# Fitting a nanobody to a cupin surface

How does a binder grip a surface that offers so much backbone? This site on a cupin domain-containing protein from Actinomycetota is rich in glycine, with prolines and charged side chains scattered across its loops and strands. A partner has to cover those shapes without leaving polar groups buried and unpaired.

The target sequence: MAEYTVVKISEVADQAANLGHDPEQFEIRFLRNDLGCEHCGVSLARYSPGFAADGHSHNQQEEIYLLVSGRAQALVGENEVVELEPWTAIRVPPETPRALRGVGEEDAIFVKIGAPNTGPGDGRGVPEGFGWQD

The starting nanobody: AVQLQASGGGFVQPGGSLRLSCAASGFTFSYAIINWFRQAPGKEREFVSEIRGIDGSTYYADSVKGRFTISRDNSKNTVYLQMNSLRAEDTATYYCAKKGFDIDGTNPFYYWGQGTQVTVSS

Predicted starting complex, target first:
Amino acid sequence: MAEYTVVKISEVADQAANLGHDPEQFEIRFLRNDLGCEHCGVSLARYSPGFAADGHSHNQQEEIYLLVSGRAQALVGENEVVELEPWTAIRVPPETPRALRGVGEEDAIFVKIGAPNTGPGDGRGVPEGFGWQD
Amino acid sequence: AVQLQASGGGFVQPGGSLRLSCAASGFTFSYAIINWFRQAPGKEREFVSEIRGIDGSTYYADSVKGRFTISRDNSKNTVYLQMNSLRAEDTATYYCAKKGFDIDGTNPFYYWGQGTQVTVSS
């Protein structure tokens, strides 16, 4: 028996303000619960031009960031900068610190995927010295 | 990069008062959720207070409610903790922290600042 769930992303609330972000600079819509995912998480994120989100890492969750439109950079590991253009994905192992920022003149739109679903306590901040150097 | 610097600690007699400051930079302060935590020697770090950016809501641990007041000044990118009626058990290193959330928005984590020592004579 095929059971499935369809979610229109436009109908999923932007959580940016509730999570302590300015909605003009950043948008985040979480799809895991609406889809009923058992093993992974999926979200849509918008980064306005020049906006840099805070960095983070994980204990167990592997993450993939797929840039769908706009231009962006990823800061990874020991402050290595990776340029991203549309239809480019970057995989980040759990413990690698990472941050994203939008660049250029257009919003950067990401689909973000993470697995496994880990529950509380998996997310972490970044080590001292991790940060954009410009 | 998120930077938080707590200051204003010191020695005080029981029943006294102190005001801690947490200077912040490297993020959009006006929306941020900022917490105070404390850690006494040999104990786990514990929640003290939270102030939210979106509506200014405040939250307190039961052990400090009525004695401590958290506030923020967005023009100075600073959070304050006014501590009144201090007791020996309030002796600890106090840390301010910016609250973050993981990919599904339900699991908080923290960007920690450097702490400041508060000692209430006992």

All structures and outcomes here are model predictions, untested by experiment. Numbering runs sequentially along each chain, without an antibody scheme. Each mutant is built on the best design so far, called the reference.

At the start, the nanobody's CDR1 loop lies against target residues Leu19 to Pro23, with CDR2 next to Ala17 and Asn18. CDR3 spans the target's strands and its Gly119 to Gly125 loop.

## CDR3 and the edge of CDR1

The first mutant tries A32S, I103L, N107Y and F109W, and predicted binding rises. Binder Leu103 keeps isoleucine's contacts with target Lys112 and Ile113 and adds Gly41 and Gly114. Tyr107 gives up a hydrogen bond to the target's Gly119 backbone and lies against Gly119 and Pro120. Trp109 retains target His56, Gly123 and Arg124 but loses Gly125, while Ser32, like alanine, grazes target Gly20.

Broader coverage of the strands may help, though no single replacement can take the credit. All four carry forward.

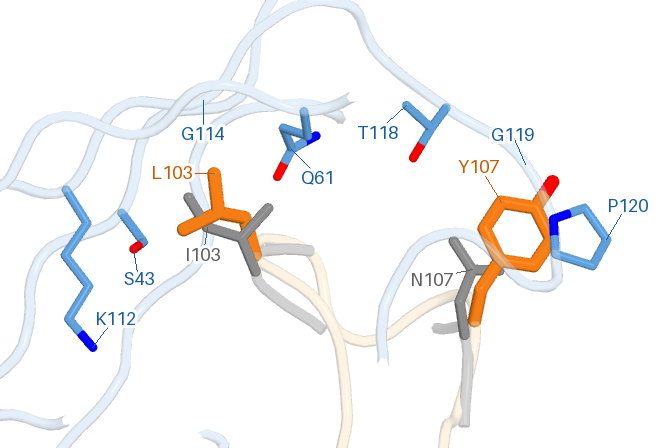
I103L and N107Y, with old side chains in gray, new ones in orange and target residues, including Lys112, Gly114 and Pro120, in blue. In every panel, a dashed line is a polar contact in that particular model; the text counts only contacts that most of the models share.

With S32K and Y110T in place, the binder is predicted to fall far below the reference. Ser32 and Tyr110 only brush target Gly20 and Gly125, respectively, yet the mutant has no reliable docking arrangement. Light contact need not mean room for any side chain.

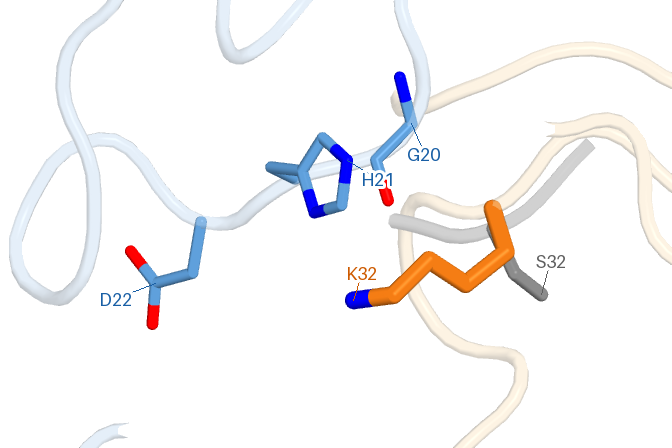
S32K laid onto the reference pose, near target Gly20, His21 and Asp22.

Under G105T, modelled affinity moves sharply downward. Binder Gly105 hardly meets target Phe30, but threonine leaves the complex without a dependable pose. The loop may need glycine's small size or its freedom to adopt unusual backbone angles.

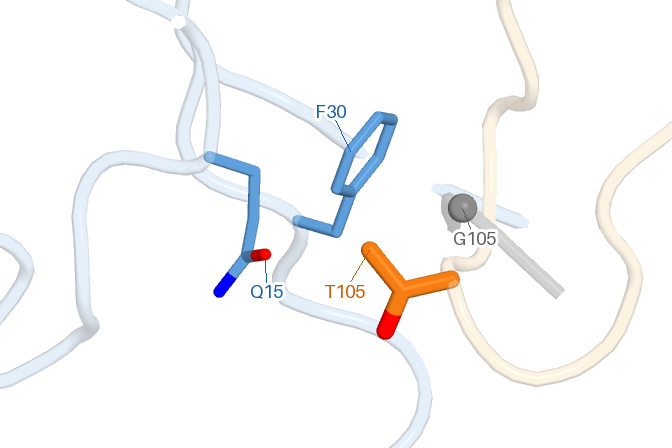
G105T near target Gln15 and Phe30.

Against the reference, I54A, T106R, Y107N and W109Y lower predicted affinity. Binder Ala54 still touches target Ala17. Arg106, replacing a threonine with no lasting contact, hydrogen-bonds to target Asn117 near the like charge of Arg32. Asn107 trades packing against target Gly119 for a bond to the Gly121 backbone, and Tyr109 loses target Gly123. The lost packing may outweigh the new polar contacts.

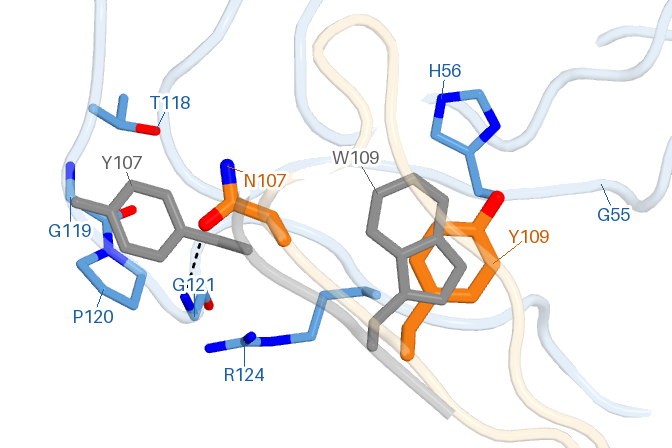
W109Y and Y107N beside target His56, Pro120, Gly121 and Arg124.

Trying Y31F, I33L, Y107T and Y110G makes computed binding drop steeply. In the reference, Tyr31 covers target Ala17 and Gly20 through Pro23, Ile33 meets Leu19 and Gly20, Tyr107 covers Gly119 and Pro120, and Tyr110 skims Gly125. The mutant cannot be placed with confidence, so the damage cannot be traced to one patch.

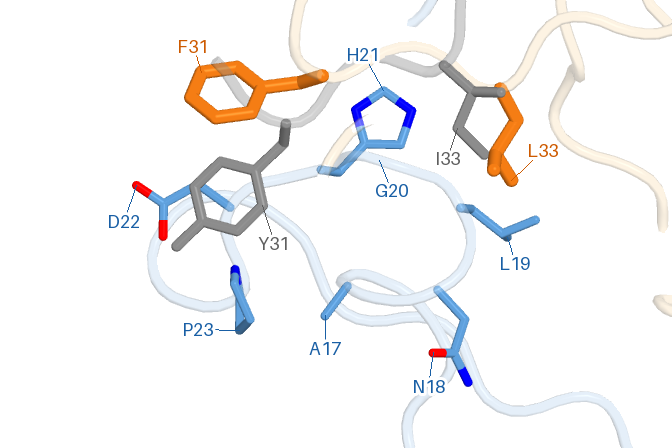
Y31F and I33L along target residues Ala17 to Pro23.

With S32N alone, the binder is expected to underperform the reference badly. Serine's glancing contact with target Gly20 gives way to an uncertain pose. Since alanine and serine both dock, while mutants carrying asparagine or lysine do not do so reliably, space here is probably tight.

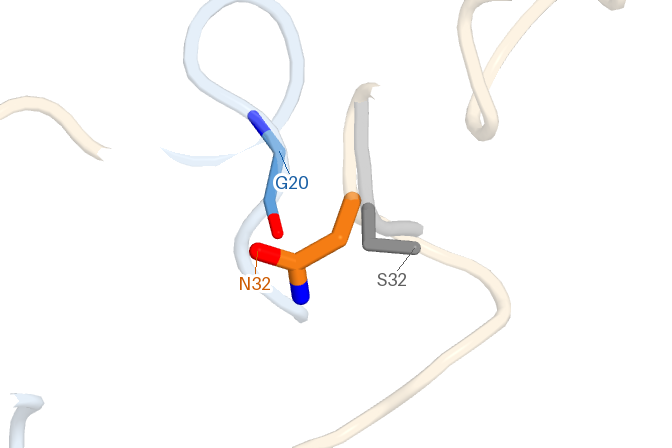
S32N superimposed on the reference pose beside target Gly20.

## The target's strands and the loop around Gly55

Under L103Q and Y107T, predicted affinity falls a long way. Gln103 hydrogen-bonds to target Gln61 but gives up leucine's packing across the strands. Thr107 shifts toward target Pro120 and Gly121, bonding to the latter's backbone. An amide is costly to strip of water, which may make it a poor substitute for leucine, although either replacement could contribute.

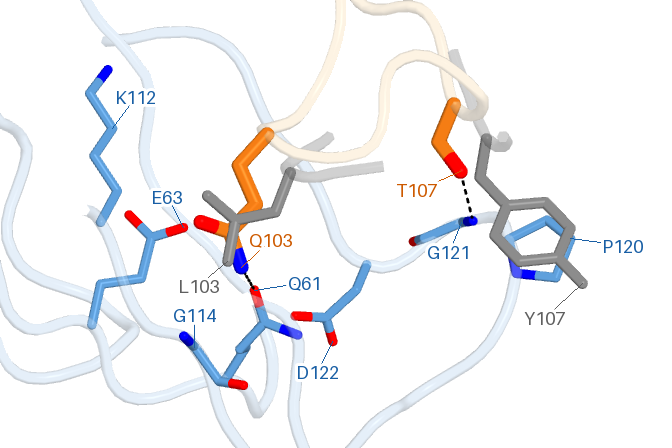
L103Q and Y107T with target Gln61, Lys112, Pro120 and Gly121.

Relative to the reference, R52H, D102L, D104V and W109D greatly lower modelled affinity, and no trustworthy pose emerges. Asp102 only grazes target Phe30, but the others have more to lose: Arg52 bonds to the target's Asn18 backbone, Asp104 forms a salt bridge with target Arg32, and Trp109 covers target His56, Gly123 and Arg124. Valine cannot supply that charge, nor aspartate that broad face.

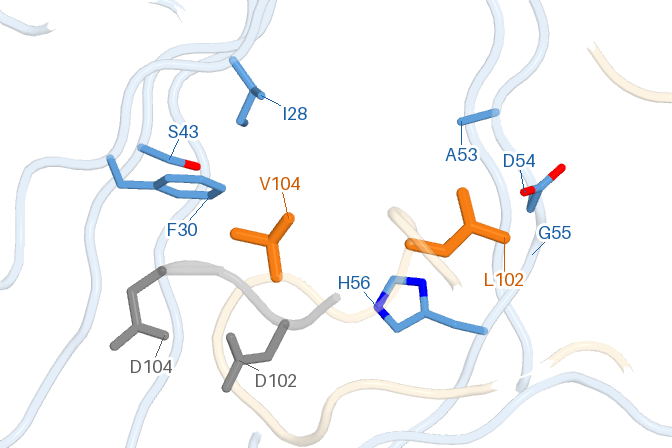
D104V and D102L laid onto the reference pose near target Ile28, Phe30 and Ser43.

Trying Y111K sends predicted binding sharply down. Tyr111 rests against target Asp54, Gly55 and Gly125 and hydrogen-bonds to the Gly55 backbone. Lysine might seem a natural partner for Asp54, but it finds no stable contact. The binder shifts and loses packing at Val2, Leu103 and Asp104, suggesting that tyrosine helps set its overall orientation.

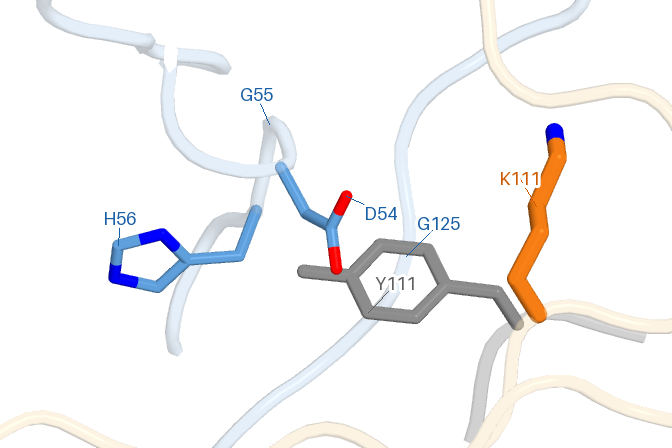
Y111K beside target Asp54, Gly55, His56 and Gly125.

With D102F and L103V, the binder trails the reference by a wide predicted margin and has no well-defined pose. Valine may be too short to reproduce leucine's strand contacts, or phenylalanine too bulky where Asp102 merely brushes target Phe30.

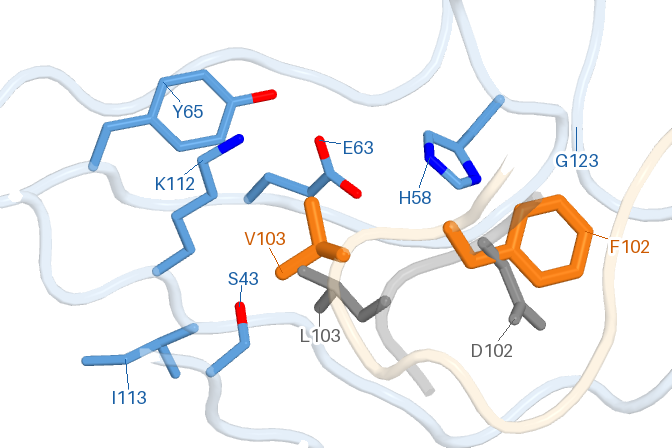
L103V and D102F among target His58, Glu63, Lys112 and Ile113.

Under I54A and L103I, computed affinity hardly moves, and the reference stays. Ala54 preserves the contact with target Ala17. Ile103 holds target Lys112 and Ile113 but loses Gly41 and Gly114, while binder Thr106 gains a hydrogen bond to target Arg32 that may compensate.

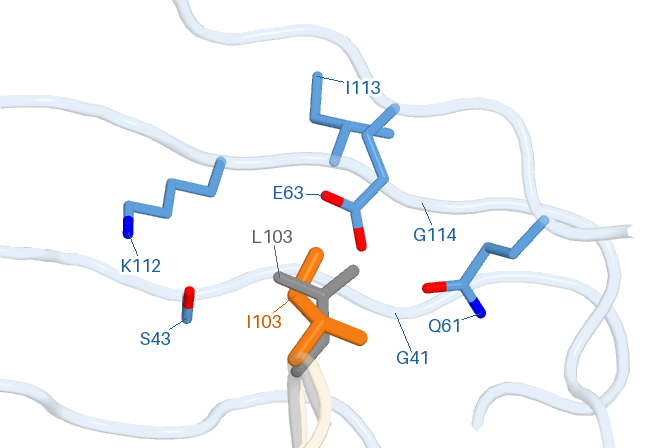
L103I with target Gly41, Lys112, Ile113 and Gly114.

## Target Arg32 and the loop from Asn117

With the reference as baseline, T106R raises predicted affinity. Where threonine has no persistent partner, arginine hydrogen-bonds to target Asn117 and the Thr118 backbone and lies against target Arg32. Binder Leu103 also gains a backbone hydrogen bond to target Ser43. These gains apparently outweigh the repulsion between two arginines. T106R, earlier part of a losing combination, now carries forward.

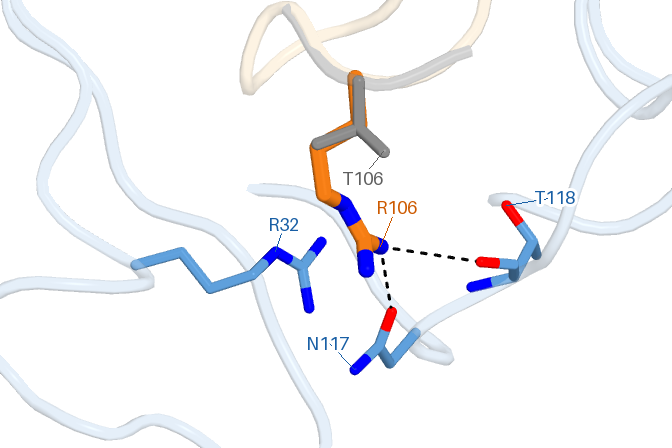
T106R with target Arg32, Asn117 and Thr118.

Trying S32A, I54A, D104S and R106G brings a large drop in modelled binding. Binder Ala32 still grazes target Gly20, but Ala54 lets go of target Ala17 and Asn18. Ser104 loses the salt bridge to target Arg32, bonding instead to Val42 and Glu63, and Gly106 loses all of arginine's contacts. CDR3 appears to rearrange, with Leu103 slipping off target Gly41 and Lys112.

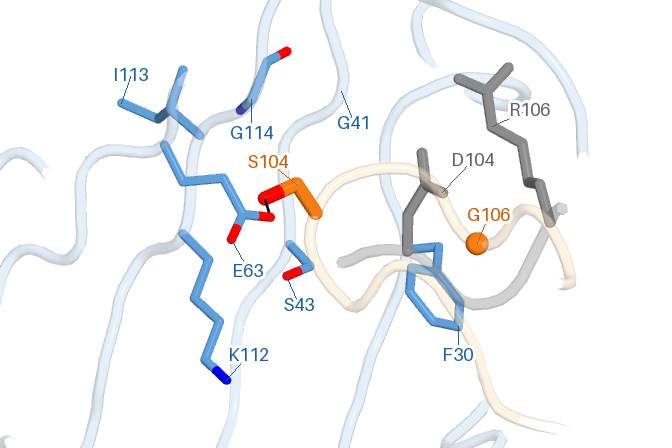
D104S and R106G near target Phe30, Glu63 and Ile113, with the old binder laid onto the new pose.

With R106Q in place, the binder is predicted to underperform the reference. Glutamine removes the like-charge pairing and hydrogen-bonds to target Arg32, but the bonds to Asn117 and Thr118 disappear. Reaching that loop seems to matter more than relieving the repulsion.

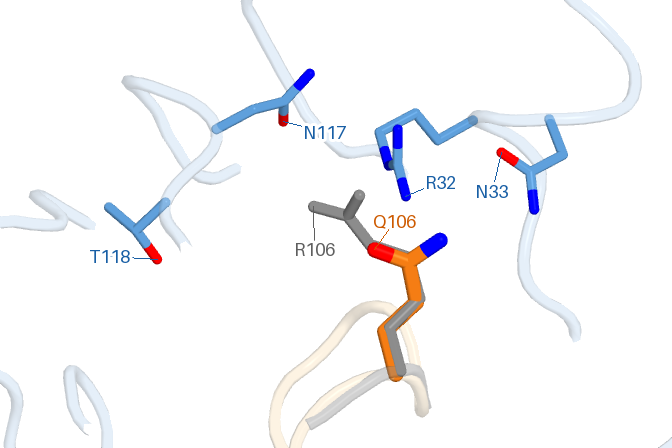
R106Q near target Arg32, Asn117 and Thr118.

Under R52K, I54A, L103I and Y107N, expected affinity moves far downward. Arg52 has no steady partner in this reference, and lysine only brushes target Asn18, which Ala54 stops touching. Ile103 loses target Gly41, Gly114 and the Ser43 bond. Asn107 hydrogen-bonds to target Thr118, Gly121 and Asp122 but leaves Gly119. Again, added polar contacts do not appear to repay lost packing.

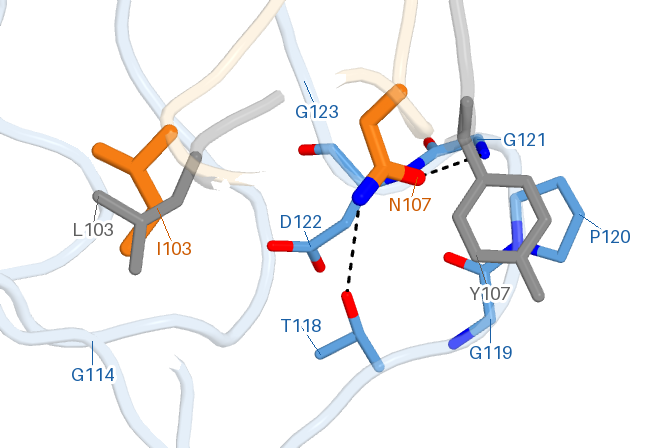
L103I and Y107N with target Gly114 and Thr118 through Gly123.

Compared with the reference, Y107G lowers computed affinity. Tyrosine's packing against target Gly119 and Pro120 dwindles to faint contact with Pro120 and Gly121, and binder Leu103 and Arg106 lose packing too. A flat ring suits glycine and proline surfaces, and this one may also brace its own loop.

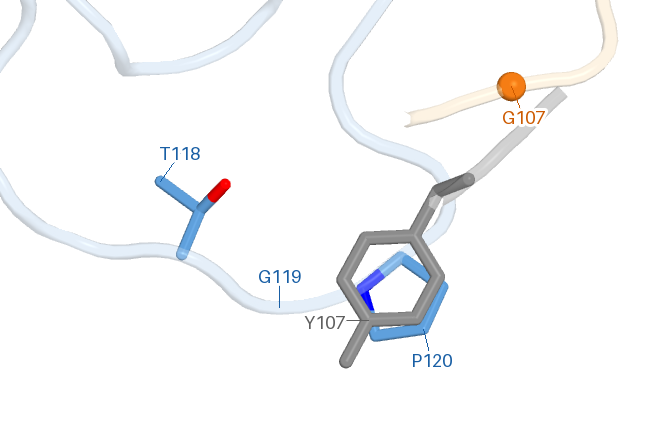
Y107G beside target Thr118, Gly119 and Pro120.

## The strands around target Gly41

Trying D102G and L103F makes predicted binding rise. Phe103 keeps all of leucine's contacts, including the backbone bond to target Ser43, and adds target Val42. Gly102, like aspartate, scarcely meets target Phe30. The ring may fill the space better, and glycine may help the loop accommodate it, but their contributions are not separated. Both carry forward.

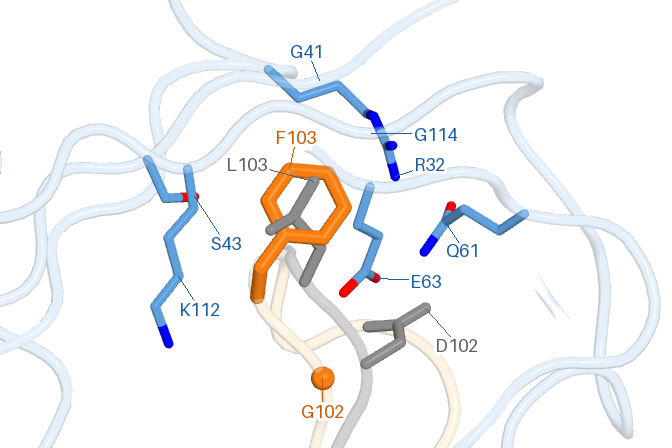
L103F and D102G among target Gly41, Ser43, Lys112 and Gly114.

With D104E, the binder falls short of the reference in the model. Glutamate keeps the charge but loses the salt bridge to target Arg32 and rests against Gly41 instead. Binder Phe103 gains contact with target Ser43 and Glu63, evidently too little to compensate. The extra methylene probably misplaces the carboxylate.

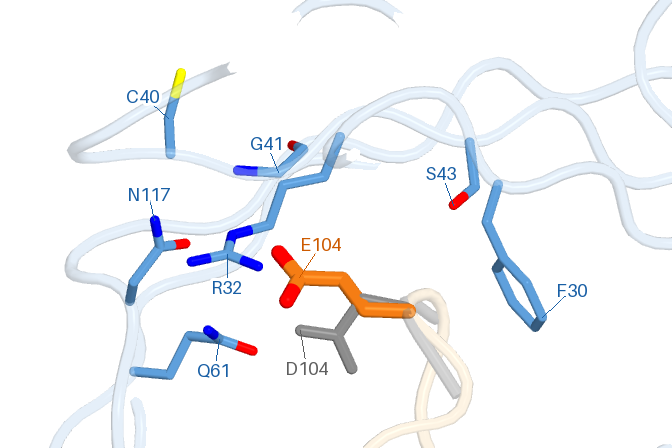
D104E near target Arg32, Gly41 and Ser43.

## The whole interface

The best design carries A32S, D102G, I103F, T106R, N107Y and F109W, and is predicted to bind far better than the start.

Its sequence: AVQLQASGGGFVQPGGSLRLSCAASGFTFSYSIINWFRQAPGKEREFVSEIRGIDGSTYYADSVKGRFTISRDNSKNTVYLQMNSLRAEDTATYYCAKKGFGFDGRYPWYYWGQGTQVTVSS

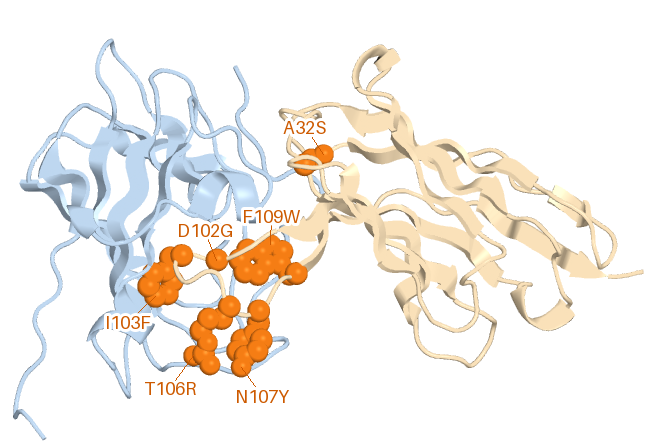
The final complex, with the target in pale blue, the binder in pale orange and side chains that differ from the start as orange spheres.

The predictions favor aromatic faces against this glycine-rich site. Binder Phe103 covers the target's strands, Tyr107 lies on Gly119 and Pro120, Trp109 meets His56 and Arg124, and Tyr111 sits at Asp54 and Gly55. Single replacements support both tyrosines, whereas the evidence for Phe103 and Trp109 comes from combinations. Binder Tyr31, Ile33 and Phe101 cover target Leu19 to Pro23, and Lys98 pairs with target Asp54, though none is tested alone.

Near target Arg32, the models prefer a short acid at binder position 104 and arginine at 106. The latter still lies against Arg32 in the final complex, although its earlier hydrogen bonds are no longer evident. They also favor small residues at binder positions 32 and 105, and possibly 102. They disfavor bulk at those spots, a longer acid at 104, and trading broad nonpolar contacts for polar side chains, even ones that find new hydrogen bonds.